The target was a 4'-phosphopantetheinyl transferase domain-containing protein from Streptomyces.

Target sequence: MTATATAPAPTVVGQDRLDLWLIATPGPDTVRDRLDTSELDAAERKRTASFIRPSDAATYATAHIALRRLLGAYLGRPPQDVTFVREPCPGCQGTHGRPAVAHPDPPLHFSLSHSHGMVLVGVAGRTVGVDVERLPRPQTVAVCTPALHAQEREELDALPPPDRQAAFGQLWTRKEAFLKGLGTGLGRSPAADYLGADPARRPAGWTLLDIPGGPRHHAAAALLGDPPVTTTVRRLPARALLPGAAAPDVRADAGPAL

Starting nanobody, numbered sequentially rather than by an antibody scheme: QVQLVESGGGMVQPGGSLRLSCAASGFTFSNSAMSWVRRAPGKGPEWVSTIFGNLNLKSYADSVKGRFTISRDNAKNTLYLQMNSLKPEDTALYYCARLKGFLSDDEYDHWGQGTQVTVSS

The predicted pose of the binder on its target:
């Protein structure tokens, strides 16, 4: 028996569970030389090499290694054997369809987001979208606020000016998570849905969660349907992405709840 | 396969004008937020301007406000940057870049090769 020859048993997430994983990358200078990119496919390796900023390349590689190792653990497959497809997107050439696992067994849904050294992975038994973002520039806040739902805009305008940037950032991140959950991408107007401060006014049939993303990030998740019985937010340390690291423990009793 | 190809760079005198173009393919261009980013000699990338999706919302760096205009032609899958009243400090390699998300502001998932703009007397 060898560790690489024996696939772990699959873990069924089910309808009542939402698993959220945060992964912070190490500094950009050394990440690419220490991460095990052998599990990435050719397209992922090409994308990693395409970034102008080394920190963006490091974040991308970290995100996709983490995604493959996490999904491999849920599916009981080696990370390199996780195969992705794009879900169909109405009116799209297929480049905007949501990524999904090909032939998931057991069934699962996932969403991946990454930004400036932070990675967020959501895994659920139902449709899920996640987003992580750095604080937006003040000009972006000013230019994009008019494109929001009218009530969202009124809520932001009611805040003291120093508070608006952070409030916009969290609202924006909630909205991106929701749009990812819908699978429509940018084909749906950001004004169409209220994702603001009043949870009772948010879209029926969705659960929206603000996630602590660390001191410089906003994070959010959107889950289709009622609130899950269990939501966990766990950190996957960067050492779990190195060659020879043990598969992540994705069982429900492996870590604390929020 | 996403491709972004910039053109329209060249040499001009101070006070002159240029229009940059970026031909996009391999994605639904009309749904994407797009930016111009420049890299001057010996400097890191500097954001210039963004146009957000189909909303025709635009933002500009302070250094180019009033002189540069970003626009798009979704029927031709083309992004533009009209640069007027050019200054020597505008000399840079200009990149077309696709934003990671709809309301993202400085994260790009694809870049072009760049087109050189040189402003000198």
């Amino acid at each position: 028996m060898t560790a690489t020859a024996t696939a772990p048993a699959p873990t069924v997430v089910g309808q009542d569970r939402l698993d959220l994983w945060l992964i912070a990358t190490p500094g950009p200078d050394t990440v690419r030389d220490r991460l095990d990119t052998s599990e990435l496919d050719a397209a992922e390796r090409k994308r990693t090499a395409s970034f102008i900023r080394p920190s963006d390349a490091a974040t991308y590689a970290t995100a996709h290694i983490a995604l493959r190792r996490l999904l491999g653990a849920y599916l009981g497959r080696p990370p390199q054997d996780v195969t992705f497809v794009r879900e169909p997107c109405p009116g799209c050439q297929g480049t905007h369809g949501r990524p999904a696992v090909a032939h998931p067994d057991p069934p699962l849904h996932f969403s991946l987001s990454h930004s400036h050294g932070m990675v967020l992975v959501g895994v659920a038994g139902r449709t899920v979208g996640v987003d992580v973002e750095r604080l937006p520039r003040p000009q972006t806040v000013a230019v994009c606020t008019p494109a929001l739902h009218a009530q969202e805009r009124e809520e932001l305008d009611a805040l003291p000016p120093p508070d608006r940037q952070a409030a916009f950032g969290q609202l924006w991140t909630r909205k991106e998570a929701f749009l990812k959950g819908l699978g429509t991408g940018l084909g749906r107007s950001p004004a169409a849905d209220y994702l603001g401060a009043d949870p009772a006014r948010r879209p029926a049939g969705w659960t929206l969660l603000d996630i602590p993303g660390g001191p410089r990030h906003h994070a959010a998740a959107a889950l289709l349907g009622d609130p899950p019985v269990t939501t966990t937010v766990r950190r996957l340390p960067a050492r779990a992405l190195l060659p020879g690291a043990a598969a992540p423990d994705v069982r429900a009793d492996a870590g604390p709840a929020l | 396969q996403v491709q972004l190809v910039e053109s329209g760079g060249g040499m001009v005198q101070p006070g002159g004008s240029l229009r940059l173009s970026c031909a996009a393919s391999g994605f639904t261009f009309s749904n994407s937020a797009m930016s111009w980013v420049r890299r001057a000699p010996g400097k890191g990338p500097e954001w210039v301007s963004t146009i957000f999706g189909n909303l025709n919302l635009k933002s500009y760096a302070d250094s180019v406000k009033g002189r540069f205009t970003i626009s798009r032609d979704n029927a031709k899958n083309t992004l533009y940057l009209q640069m007027n009243s050019l200054k020597p400090e505008d000399t840079a390699l200009y990149y077309c870049a696709r934003l990671k998300g709809f309301l993202s502001d400085d994260e790009y998932d694809h870049w072009g090769q760049g087109t050189q703009v040189t402003v000198s007397s």

All structures and outcomes here were computed, not measured in an experiment.

## Candidate 1: F102Q

Predicted affinity after F102Q stood far below that of the starting design, which remained the incumbent. In the binder's CDR3 loop, Phe102 had rested against target Leu186 and Pro190 while its backbone hydrogen-bonded to Glu176. Glutamine gave no reliable docked structure, suggesting that this version of the binder depended on that nonpolar contact.

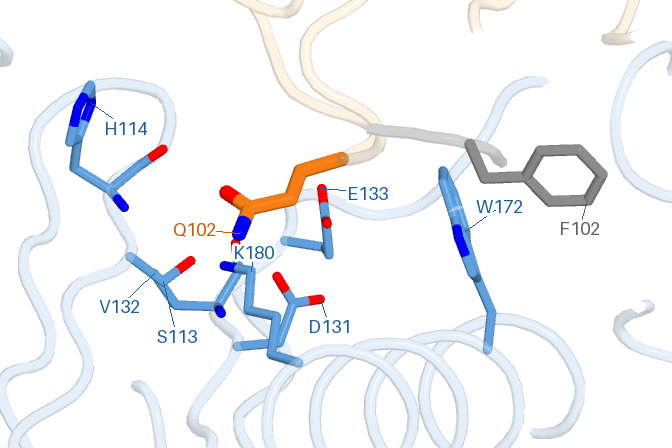
F102Q overlaid on the earlier pose, with the old side chain gray, the new one orange and target residues, including Glu133 and Trp172, blue. Throughout, dashed lines are the polar contacts of just the one model drawn; the text goes by what most predictions agree on, which may be fewer bonds.

## Candidate 2: L103M/E107L

Against the incumbent, L103M/E107L was predicted to make a much poorer binder and was dropped. In CDR3, Leu103 had touched target Cys144 and Trp172, and Glu107 had hydrogen-bonded to target Ser115 and the His116 backbone. Leucine cannot make glutamate's side-chain bonds, a plausible cost, but the new pose was uncertain and neither mutation was tested alone.

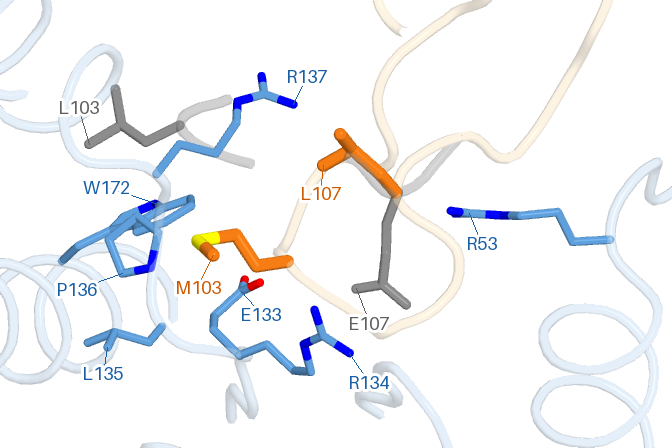
L103M/E107L overlaid on the earlier pose, near target Arg53, Glu133, Arg137 and Trp172.

## Candidate 3: N31E/L103F

N31E/L103F likely bound more tightly, according to the model, and became the incumbent. In CDR1, Glu31 kept asparagine's contact with target Leu186 and added a hydrogen bond to the Gly187 backbone. The binder's Phe103 retained target Cys144 and Trp172 and reached Pro190, though its backbone bond to Glu176 disappeared.

Elsewhere, binder Phe102 gained contact with target Trp172, and framework Pro45 with target Arg53. The longer reach of either new side chain could have supplied the benefit.

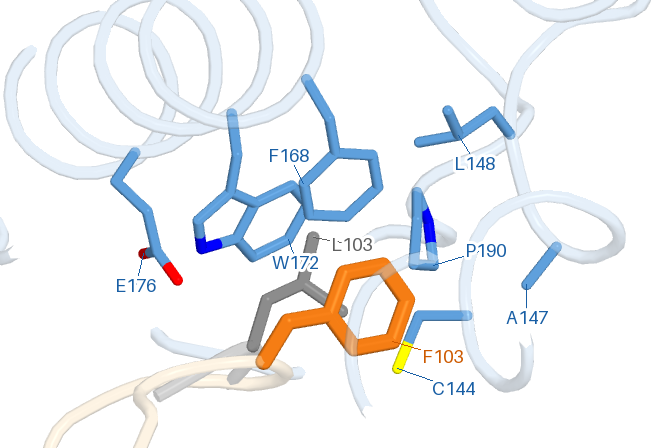
L103F among target Cys144, Trp172, Glu176 and Pro190.

## Candidate 4: F102L/D106L

Computed affinity after F102L/D106L fell far below the incumbent's, and the pair was discarded. In CDR3, Phe102 had lain against target Trp172, Leu186 and Pro190, while Asp106 formed salt bridges with target Arg53 and Arg134. No dependable pose emerged. The leucines removed both an aromatic ring and a charge suited to those arginines, and either loss may have mattered.

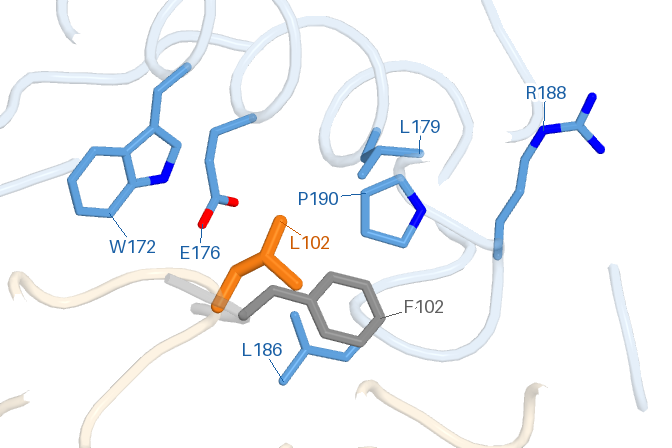
F102L beside target Trp172, Leu186 and Pro190.

## Candidate 5: E107L/H110Q

E107L/H110Q was predicted to leave the binder much weaker, so the incumbent stayed. Both CDR3 positions had made hydrogen bonds, Glu107 to target His116 and His110 to target Arg47. The candidate could not be placed with confidence. A second setback involving E107L cast suspicion on putting a greasy side chain at this polar patch, without clearing H110Q.

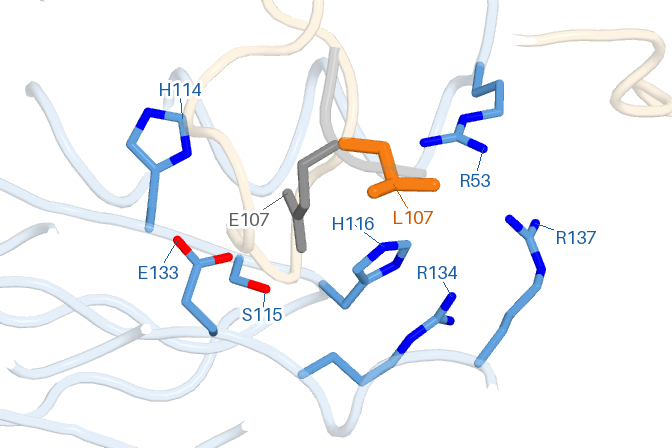
E107L overlaid on the earlier pose, near target His114, Ser115 and His116.

## Candidate 6: K100H/D106Y

K100H/D106Y came out of the model as likely far looser than the incumbent and was rejected. Lys100 in CDR3 had donated hydrogen bonds to the target backbone at His114 and Val132. Histidine is shorter and usually neutral, and tyrosine at binder position 106 could not replace aspartate's salt bridges. With no trustworthy pose, both remained possible explanations.

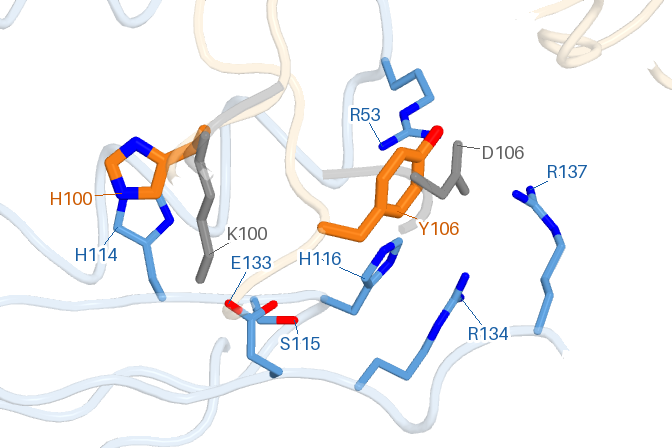
K100H/D106Y overlaid on the earlier pose, near target Arg53, His114, His116 and Arg134.

## Candidate 7: F102Y/E107L

Predicted affinity after F102Y/E107L lay far below the incumbent's, and neither mutation was kept. Tyrosine added a hydroxyl to the binder ring that had nestled against target Trp172, Leu186 and Pro190. The binding geometry was unresolved, and because E107L again removed a hydrogen-bond partner for target His116, the result said little about tyrosine itself.

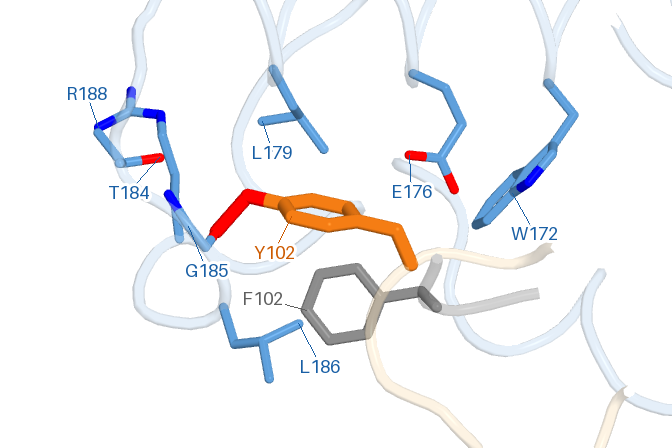
F102Y beside target Trp172, Glu176, Leu179 and Leu186.

## Candidate 8: F103I/D105Q

Against the incumbent, F103I/D105Q was expected to be a poorer binder and was set aside. In CDR3, Ile103 kept target Cys144 and Trp172 and picked up Thr140 and Phe168, but lost Pro190. Binder Gln105 made additional hydrogen bonds while giving up aspartate's salt bridge to target Arg137.

Neighboring Asp106 gained a bridge to that arginine and lost one to target Arg53. The new contacts apparently did not make up for the missing ring, the missing charge or both.

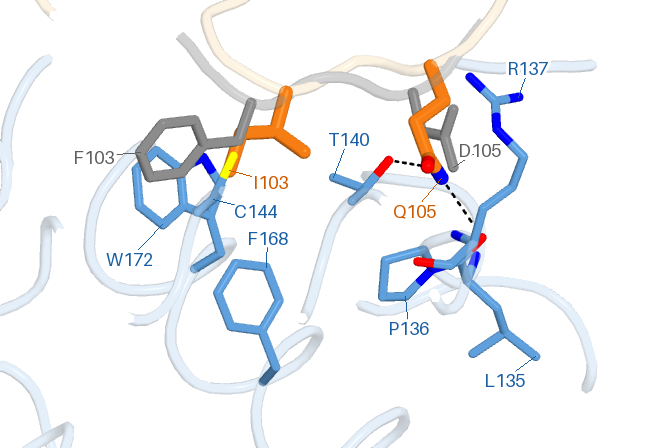
F103I/D105Q among target Arg137, Thr140, Cys144, Phe168 and Trp172.

## Candidate 9: F52R/F102Q

F52R/F102Q was modelled as likely tighter and became the incumbent. In CDR2, Arg52 kept phenylalanine's contact with target Cys144 but lost Val143. In CDR3, Gln102 gave up the ring's packing, retained the backbone bond to target Glu176 and added a hydrogen bond to the Arg188 backbone. Binder Leu55 now met target Pro190, and binder Phe103 gained a backbone bond to Glu176.

F102Q alone had fared very badly in the starting design. Its effect therefore seemed to depend on its surroundings, whether Arg52, the inherited N31E/L103F or both.

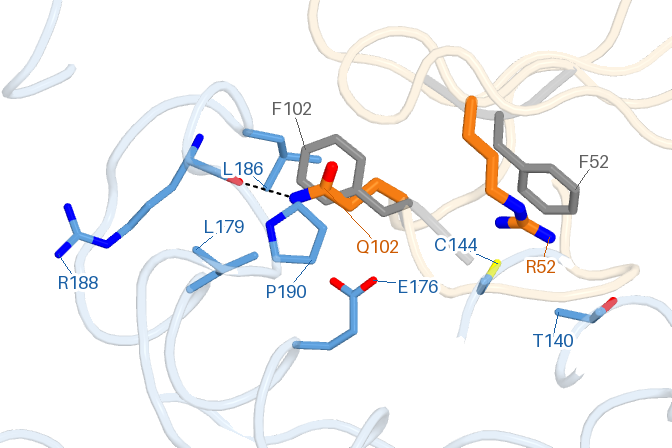
F52R/F102Q with target Cys144, Glu176, Arg188 and Pro190.

## Candidate 10: N54S

Computed affinity after N54S stood about level with the incumbent's, and the mutation was not adopted. Asn54 in CDR2 had only grazed target Gly187, and the shorter serine made no lasting contact. There was probably little to lose at this edge of the interface.

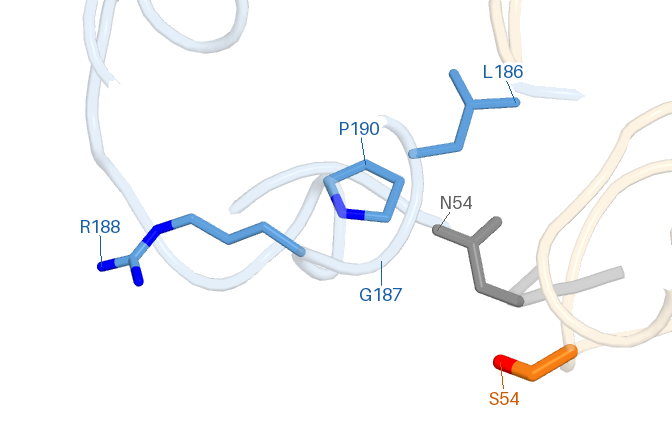
N54S near target Leu186, Gly187 and Arg188.

## Candidate 11: R52Y/Y108K

R52Y/Y108K was predicted to bind much more poorly than the incumbent and went no further. Arg52 in CDR2 had touched target Cys144, and Tyr108 in CDR3 had leaned on target Arg53. Lysine could have been repelled by that arginine, whereas binder position 52 had accommodated a ring before. The pose was too uncertain to confirm this reading.

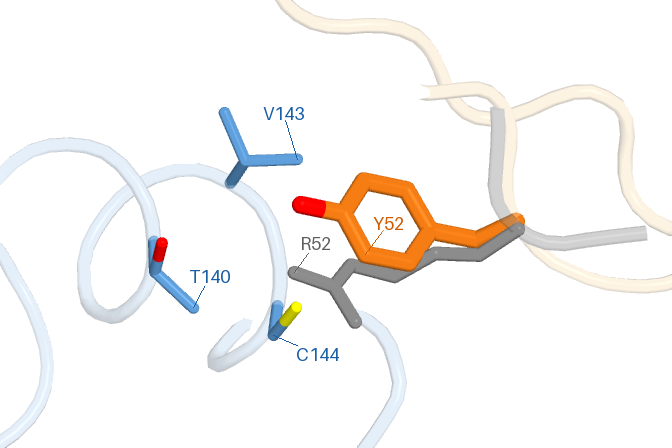
R52Y overlaid on the earlier pose, near target Thr140, Val143 and Cys144.

## Candidate 12: K100R/F103D

The prediction for K100R/F103D was a much looser complex, leaving the incumbent in place. Binder Lys100 had paired with target Asp131 and hydrogen-bonded to Ser113, His114 and Val132, an arrangement that arginine's broader tip might not fit. Aspartate at binder position 103 removed the ring lying against target Trp172, Lys175 and Pro190, and risked repelling Glu176. No convincing pose was available to separate these ideas.

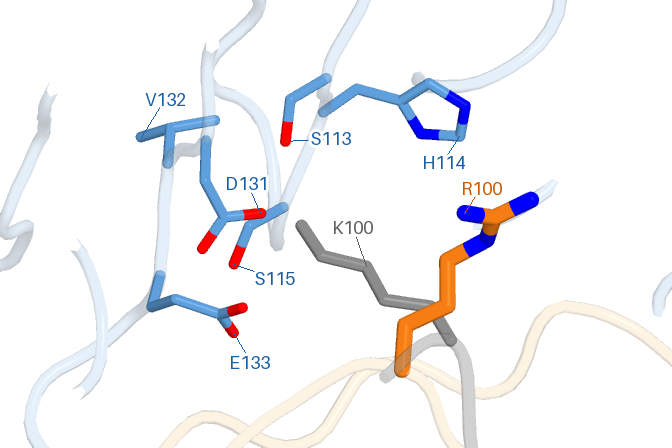
K100R overlaid on the earlier pose, near target Ser113, His114, Asp131 and Val132.

## Candidate 13: F103L

Predicted affinity after F103L roughly matched the incumbent's, so Phe103 stayed. The restored CDR3 leucine touched target Trp172 and Pro190, exchanged Lys175 for Cys144, and lacked the backbone bonds to Trp172 and Glu176. A ring was evidently dispensable in this setting, a further reason not to credit L103F alone for the earlier gain.

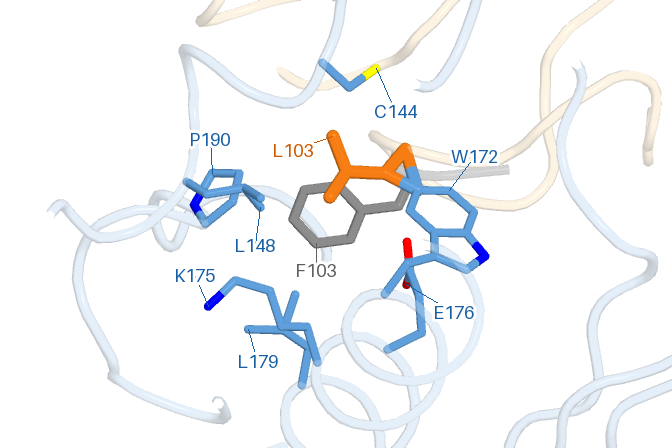
F103L among target Cys144, Trp172, Lys175 and Pro190.

## Candidate 14: S59G/S104D

Against the incumbent, S59G/S104D was predicted to give a far poorer binder and was rejected. Gly59 in CDR2 lost serine's faint contacts with target Gln139 and Val143. In CDR3, Ser104 had hydrogen-bonded to target Glu133, whereas aspartate put a negative charge beside both Glu133 and Glu176. Binder Lys100 also lost its bonds to target Ser113 and Val132. Repulsion seemed the likeliest cause, though glycine may have contributed.

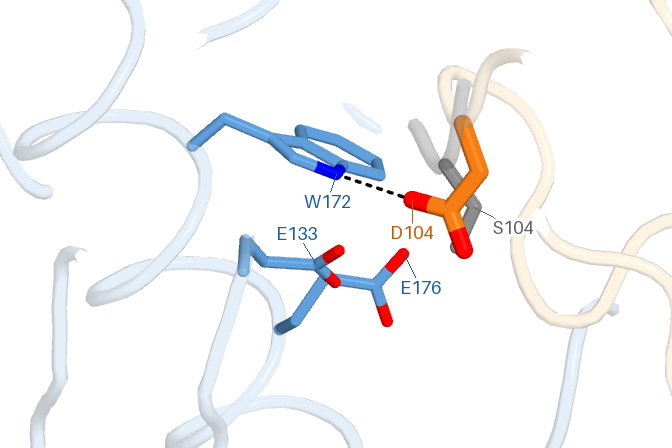
S104D beside target Glu133, Trp172 and Glu176.

## Candidate 15: L99H

L99H likely tightened binding in the model and was carried forward as the incumbent. Neither leucine nor histidine at this CDR3 position touched the target consistently. Nearby, binder Gln102 gained contact with target Gly187, and binder Phe103 with target Leu179. Binder Arg52 shifted from target Cys144 to Trp172, while framework Tyr60 lost its backbone bond to target Gln139. Histidine may have adjusted the loop's shape, but the contacts offered no direct explanation.

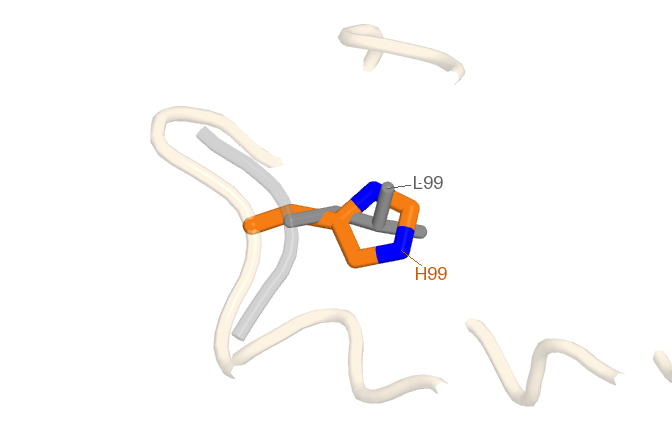
L99H, with no target residue close enough to be drawn.

## Candidate 16: S104K/D109W

Modelled affinity after S104K/D109W stood below the incumbent's, and the pair was dropped. In CDR3, Lys104 replaced serine's light contacts with salt bridges to target Asp131 and Glu133. Binder Trp109 kept the backbone bond to target Arg47 and added packing against His114.

These attractive contacts did not explain the decline. Binder Lys100 lost its bond to target Ser113 while gaining one to His114, so the two lysines may have competed for the same acidic patch, but D109W could also have been responsible.

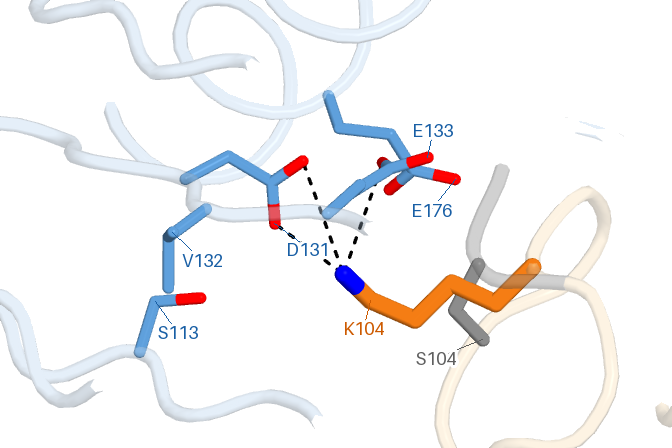
S104K near target Ser113, Asp131, Glu133 and Glu176.

## What this target wants from a binder

The best design was candidate 15, carrying N31E/F52R/L99H/F102Q/L103F. It was predicted to bind far better than the starting nanobody, with a confidently modelled interface.

Final sequence: QVQLVESGGGMVQPGGSLRLSCAASGFTFSESAMSWVRRAPGKGPEWVSTIRGNLNLKSYADSVKGRFTISRDNAKNTLYLQMNSLKPEDTALYYCARHKGQFSDDEYDHWGQGTQVTVSS

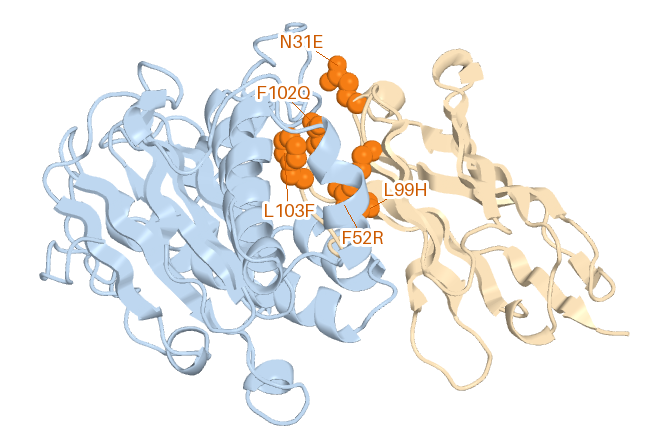
The final complex, with the target pale blue, the binder pale orange and side chains that differ from the start as orange spheres.

The predictions favored an interface carried by CDR3, with polar groups matched to the local target surface. Binder Lys100 suited target Asp131 and the nearby backbone, acidic Asp105 and Asp106 faced target Arg137 and Arg53, and binder Glu107 hydrogen-bonded to target Ser115 and His116. Every candidate that changed these residues lost ground, though always with two mutations at once.

At binder position 103, the models favored a hydrophobic side chain against target Trp172 and Pro190, with phenylalanine and leucine about equal. Gln102, reaching the target's Arg188 backbone, succeeded alongside Arg52 in a binder that already had Phe103 and a Glu31 resting on target Leu186 and Gly187. Binder His99 helped without steady target contact, and position 54 tolerated serine.

The predictions argued against stripping CDR3 of its acidic anchors, and against negative charge at binder positions 103 or 104, near the target's glutamates. They favored leaving the small, neutral Ser104 in place, since even a candidate with new salt bridges there was expected to bind less well.